Scientist: The target is Vivid PAS protein VVD from Drepanopeziza brunnea f. sp. 'multigermtubi': MNGYPSENQQRNLQQPFFEMQDAAAAGGQYGGDSNIFSQIKDLYAPSGIDVLNILLAVKCRPNPQIDIGNIDSGVALVLCDADDLDNPIVYCSEPFMSLTGYDSADIIGKNCRFLQHPPGQKCADRDIISTNSAARRKVKHNNLHGMESQTRFVNFRIDGSRFNNILTLIPVHWEGRNYIVGLQADEGRIYR

The starting minibinder is: DIEKLAQDLYTEYVYKTKIEMLERLAKRAEKKGESKKIVRAVKREVRFYKKALRKRIKARKAQ

Predicted starting complex, target first:
């Protein structure tokens, strides 16, 4: 079996996802350690979501509309389950927690719009409400059509401070489920 | 032909992207103190894809 790759084996290596050799099929290349691939995947997602392959699929997507650069390098990101009610966050990166000040326990299960209000209260600034309402309409339109979007939101950190979030949303389908990758960028910091 | 070249360049991009993601994963795993066994497995995958990429580039340039 060594050295005679099948057409399917060559296609899997070329596909935009990681498929490590089955320990049994590889004849001991990995010494019968059949769960090492699962452990590599779990480095990104404690709940069993294959974040590594989802991000690879995003980077290698066939019709990129928005240049996302290197999403593994200091990027604040979330993964939302587009097949669940209200697109809840199912994964968030450490840079996202640093950017917003929230812990994962505060973030998982919520829709990203919670960032549009200061903690524990409703934003009352009329200009901010208008800006965020227009941004939500644009995002909703693009989401309904399966399109990528990049839109500015006014967001609030846990300490109540605000920042302009350049939010990039990329729909991705993975293993029978629809997700949205949300990349956040702080447009700028006001230093005093 | 143009279609074959485009397919070859896309495949090389996929391999380069896989290498980059695995190298970053290895670096983060080392920083977090993950087991040396897991880190070595990730690094073996990096070497595998680097070898595969070199072979593909060499084959394309020999055409």
């Amino acid at each position: 079996m060594n050295g005679y790759p099948s057409e399917n084996q060559q296609r899997n290596l070329q596909q935009p996802f990681f498929e490590m050799q089955d320990a049994a099929a590889a004849g001991g290349q990995y010494g019968g350690d059949s769960n090492i691939f699962s452990q590599i995947k779990d480095l990104y997602a404690p709940s069993g979501i294959d974040v590594l392959n989802i991000l690879l699929a995003v980077k290698c997507r066939p019709n990129p509309q928005i240049d996302i650069g290197n999403i593994d390098s200091g990027v604040a990101l979330v993964l939302c389950d587009a097949d669940d009610l209200d697109n809840p966050i199912v994964y968030c990166s450490e840079p996202f927690m640093s950017l917003t000040g929230y812990d994962s326990a505060d973030i998982i299960g919520k829709n990203c719009r919670f960032l549009q209000h200061p903690p524990g209260q409703k934003c009352a600034d009329r200009d901010i409400i208008s800006t965020n309402s227009a941004a939500r309409r644009k995002v909703k339109h693009n989401n309904l059509h399966g399109m990528e979007s990049q839109t500015r939101f006014v967001n609030f950190r846990i300490d109540g401070s605000r920042f302009n979030n350049i939010l990039t949303l990329i729909p991705v389908h993975w293993e029978g489920r629809n997700y949205i990758v949300g990349l956040q960028a702080d447009e700028g910091r006001i230093y005093r | 032909d143009i279609e074959k070249l485009a397919q070859d360049l896309y495949t090389e991009y996929v391999y380069k992207t896989k290498i980059e993601m695995l190298e970053r994963l290895a670096k983060r795993a080392e920083k977090k103190g993950e087991s040396k066994k897991i880190v070595r497995a990730v690094k073996r995958e990096v070497r595998f894809y680097k070898k595969a990429l070199r072979k593909r580039i060499k084959a394309r340039k020999a055409q």

All structures and binding outcomes here are computed predictions, not measurements.

What does Y10->R + R24->Y do to the binder?

Colleague: It makes a much poorer predicted binder, with no reliable placement on the target. Y10 originally hydrogen-bonds to the backbone of target C60, and R24 rests against target N70 and D72. Losing a positive charge near that aspartate may contribute.

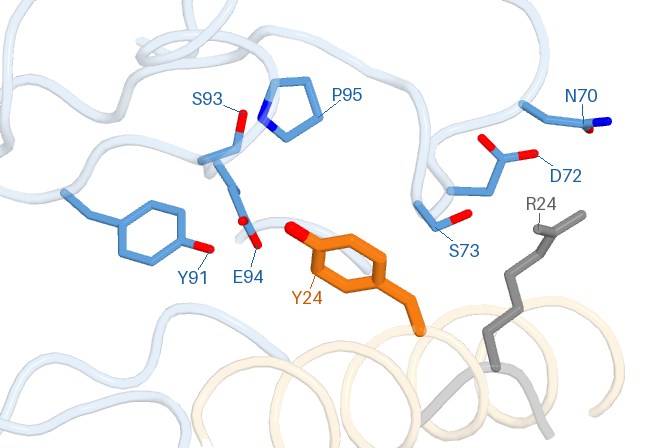
R24->Y near target N70 and D72, with the old side chain gray, the new one orange and target residues blue. The close-ups each come from a single predicted structure, whose polar contacts are dashed; a bond that most other predictions lack is treated as absent in the text.

Scientist: And L25->A + R56->Y?

Colleague: Predicted binding is far poorer, and the pose is uncertain. Binder R56 only grazes target Q14, whereas L25 sits against target L43 and Y44. Alanine may be too short to cover that hydrophobic patch.

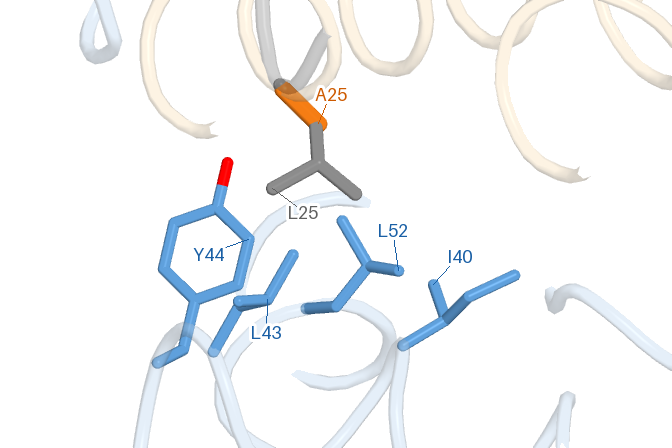
L25->A near target L43 and Y44.

Scientist: How about M21->W + L25->I?

Colleague: That is a much poorer predicted binder, without a dependable pose. Binder M21 nestles against target L52, L55 and L56. Rigid tryptophan may fit badly there, and isoleucine's branching could disturb the packing at 25.

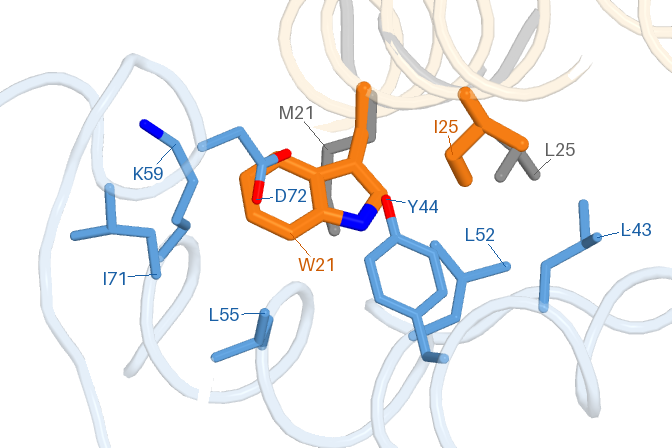
M21->W + L25->I among target L43, Y44, L52 and L55.

Scientist: What about V14->L + R24->S?

Colleague: The variant is a far poorer predicted binder and finds no convincing position. Leucine adds bulk where V14 meets target C60, while serine gives up arginine's reach toward target N70 and D72. Either could matter.

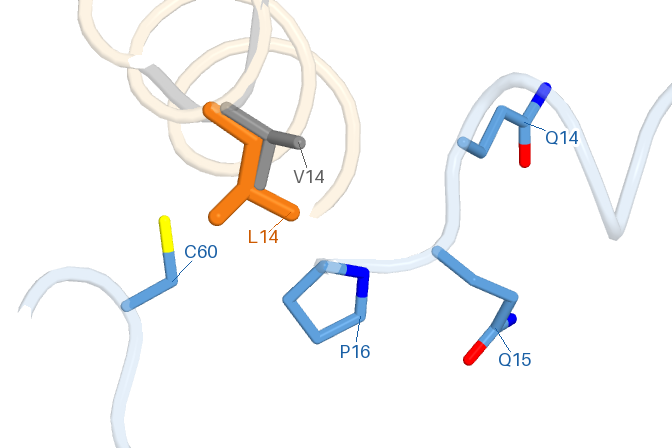
V14->L near target P16 and C60.

Scientist: What happens with T17->N + I38->K?

Colleague: This better predicted binder becomes the current lead. On the first helix, N17 keeps threonine's contacts with target K59 and C60 but drops L56. On the second, K38 trades isoleucine's contact with target Q39 for a salt bridge to D42, still touching L43. Lysine plausibly suits this spot by offering both a greasy stem and a charged tip. The pose also shifts, bringing binder V14 onto target A23 and L56, so neither mutation gets sole credit.

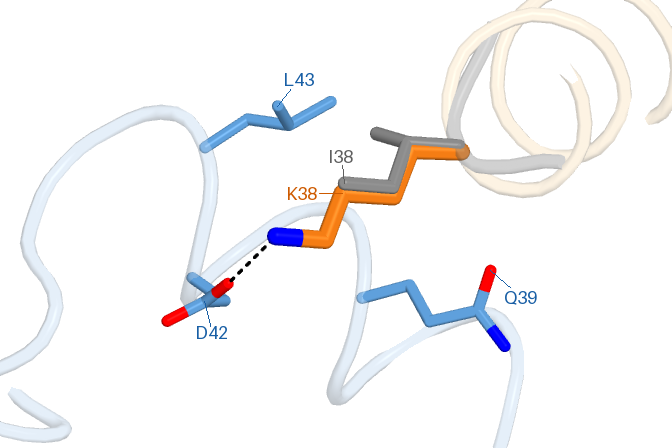
I38->K beside target Q39, D42 and L43.

Scientist: From there, Y15->A + L22->D + K32->R + R44->K?

Colleague: Predicted binding is much poorer, with no trustworthy pose. Binder R44 lies against target I36 in the lead, and the other three make only glancing contacts. Aspartate at 22 might be unwelcome near target L52, or weaken the binder's helix.

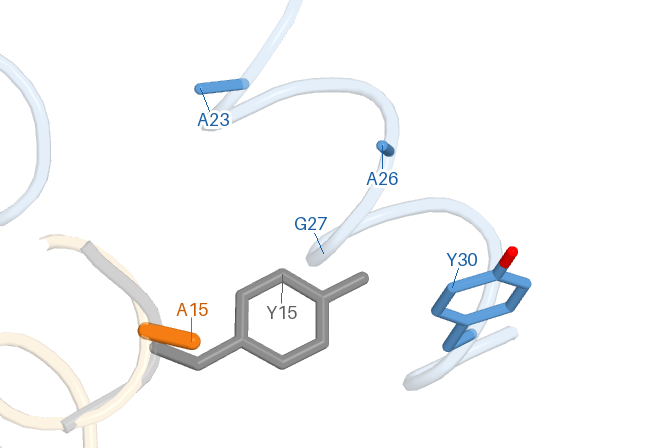
Y15->A near target A23, A26 and G27.

Scientist: And V14->I + L25->H + F48->A + Y49->F?

Colleague: It is a far poorer predicted binder whose placement is unresolved. The mutations enlarge V14 against target M20, A23, L56 and C60, add polarity beside target L43 and Y44, and remove the ring touching target Y30 and G31. Phenylalanine also lacks the hydroxyl that binder Y49 can offer the backbone of target G27 and G28.

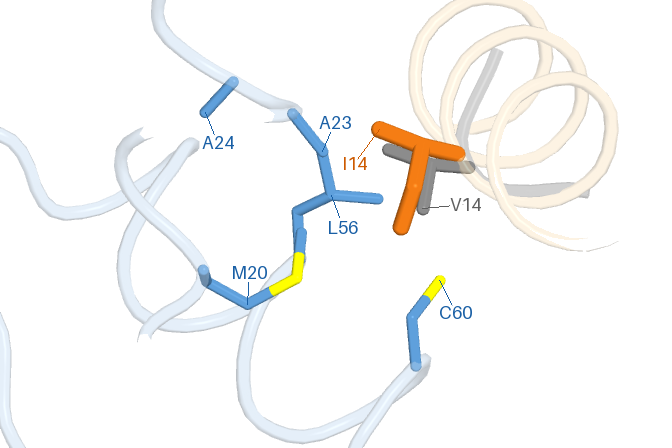
V14->I among target M20, A23, L56 and C60.

Scientist: What comes of Y15->F + R56->K?

Colleague: A better predicted binder, which takes over as the current lead. Where Y15 only brushed the target, F15 settles against its E19 and M20. Binder K56 forms a salt bridge with E19, where arginine had no lasting contact. The pose moves, and binder Y10 now meets target L13 and P16. A nonpolar ring beside methionine and a positive charge beside glutamate may both help.

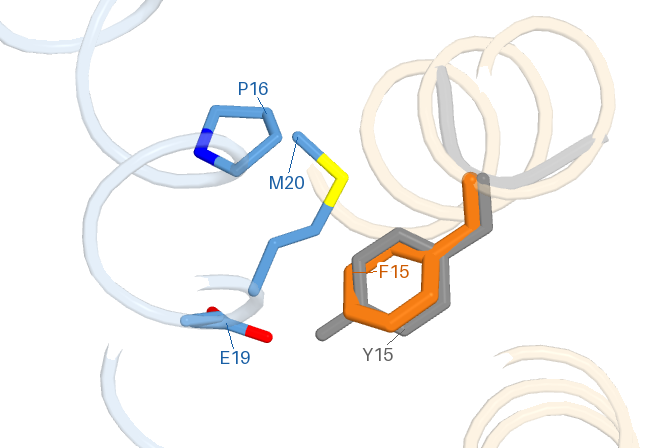
Y15->F beside target P16, E19 and M20.

Scientist: How does T11->V + F48->W fare?

Colleague: It is a much poorer predicted binder, lacking a credible pose. In the lead, T11 touches target P16, and F48 touches target G27 and Q29. Valine loses a hydroxyl and tryptophan may crowd that loop, but the cause is unclear.

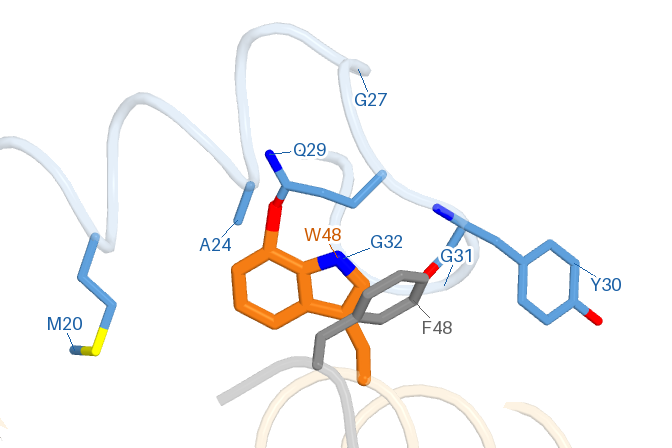
F48->W near target G27, Q29 and Y30.

Scientist: And K37->M + R44->Y?

Colleague: Predicted binding is far poorer, with no settled arrangement. Binder K37 hardly reaches target I36, but R44 hydrogen-bonds to the backbone of target G28, a bond that stiffer tyrosine may not reproduce.

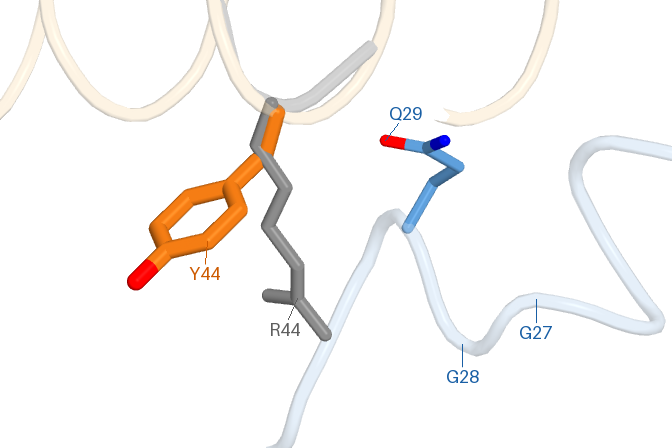
R44->Y near target G27, G28 and Q29.

Scientist: What about Y13->W + V14->I + R44->T + E45->L?

Colleague: The result is a much poorer predicted binder. W13 still meets target C60, and I14 keeps target P16 and C60 but loses F17, M20 and L56. T44 exchanges the backbone bond for packing on target A26 and I36, while L45 forfeits glutamate's hydrogen bonds to target Y30 and Y44. New polar contacts with target K59 apparently cannot compensate.

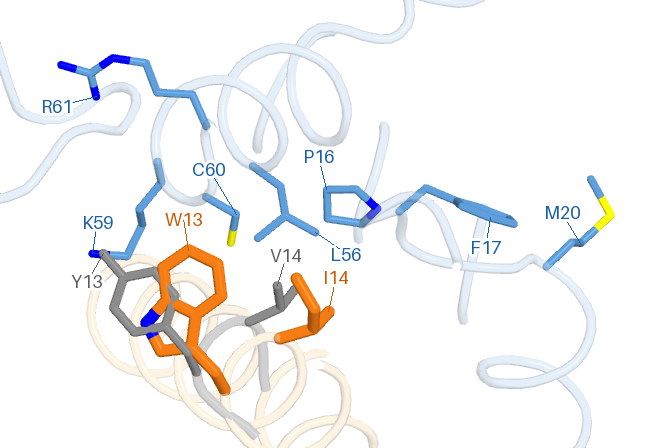
V14->I + Y13->W near target P16, K59 and C60.

Scientist: And T11->A + E34->K + R44->K + K56->M?

Colleague: This variant is a far poorer predicted binder. The pose shifts, and A11, K34 and K44 hold no lasting contacts, giving up target P16, a faint touch on L43 and the G28 bond. Uncharged M56 lies against target Y30, and the salt bridge to E19 is gone.

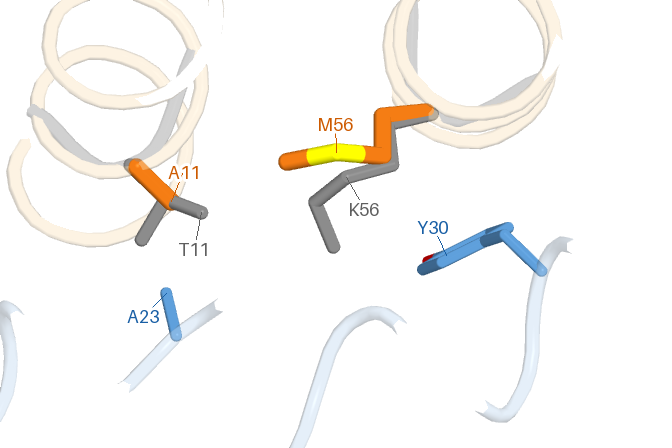
K56->M + T11->A, shown with target A23 and Y30.

Scientist: What does R24->H + F48->Q give?

Colleague: A much poorer predicted binder. H24 touches target D72 but loses arginine's salt bridge to it and the contact with N70. Binder R28 loses its own bridge to D72, while Q48 only skims target G27. Short, mostly neutral histidine probably serves this acidic site less well.

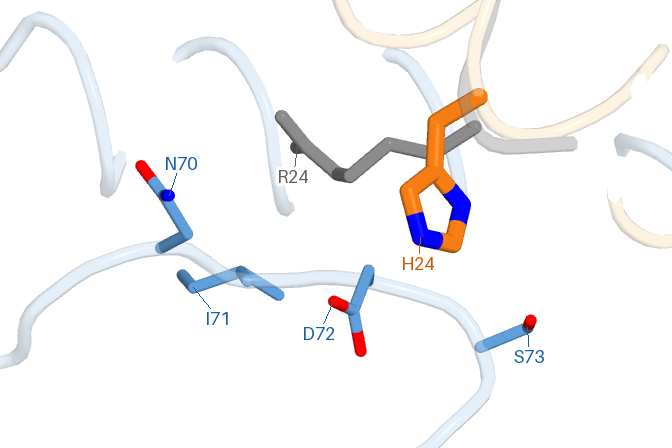
R24->H beside target N70 and D72.

Scientist: How about A6->Q + K16->Q + E23->Q + F48->I?

Colleague: It is a better predicted binder and is carried forward as the current lead. Binder positions 6, 16 and 23 have no persistent target contact before or after. I48 keeps target G27 and swaps Q29 for A23, perhaps a good match for a compact hydrophobic side chain. Yet binder Y10 loses its backbone bond to target C60, and the contacts don't establish which mutation helps.

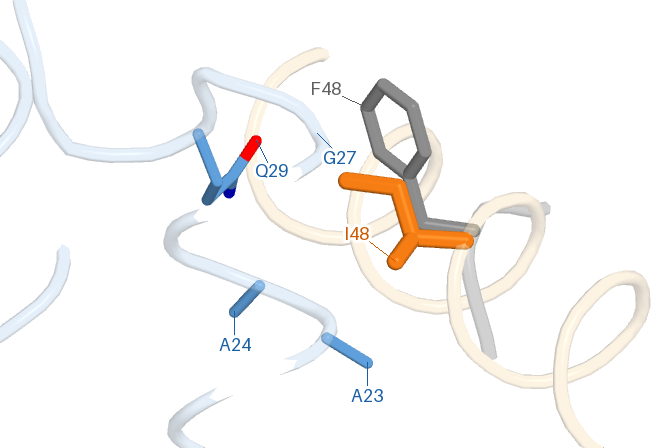
F48->I near target A23, G27 and Q29.

Scientist: And M21->F + E34->M?

Colleague: Predicted binding is much poorer. F21 retains target L52 but leaves L55 and L56 for I71 and D72, suggesting that the ring fits the leucine patch less well than flexible methionine. M34 touches target L43 more firmly than glutamate did, without rescuing the variant.

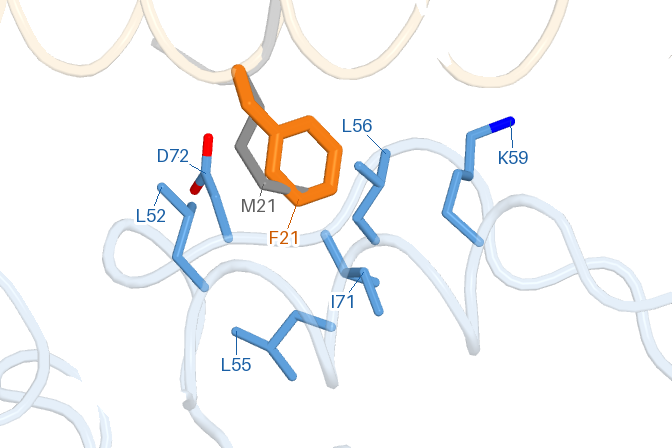
M21->F among target L52, L55, L56, I71 and D72.

Scientist: Which design is best overall?

Colleague: The one combining T17->N + I38->K, Y15->F + R56->K and A6->Q + K16->Q + E23->Q + F48->I. It is a far better predicted binder than the start, with a confidently modelled interface: DIEKLQQDLYTEYVFQNKIEMLQRLAKRAEKKGESKKKVRAVKREVRIYKKALRKKIKARKAQ

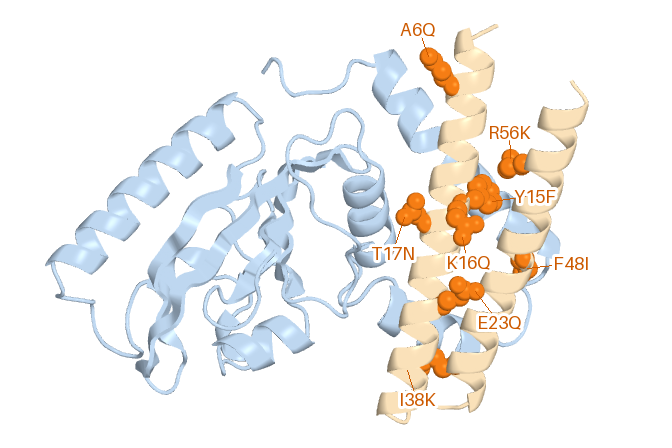
The final complex, with the target pale blue, the binder pale orange and side chains that differ from the start as orange spheres.

Scientist: So what does this target want from a binder?

Colleague: The predictions favor a hydrophobic stripe along the first helix: small V14 against target P16, F17, L56 and C60, flexible M21 against target L52, L55 and L56, and L25 against target L43 and Y44. Aromatic Y10 and F15 cover target L13 and M20, respectively, and compact I48 meets target A23 and G27.

Around that core, they favor positive side chains facing acidic ones: binder R24 and R28 at target D72, K32 at E94, and K56 at E19. Binder R44 and E45 add hydrogen bonds to the target's G27 backbone and Y44.

Since mutations always come in groups, the warnings are inferences. The predictions argue against enlarging binder V14, putting an aromatic ring at 21, and replacing R24, L25 or R44 with the side chains tried here.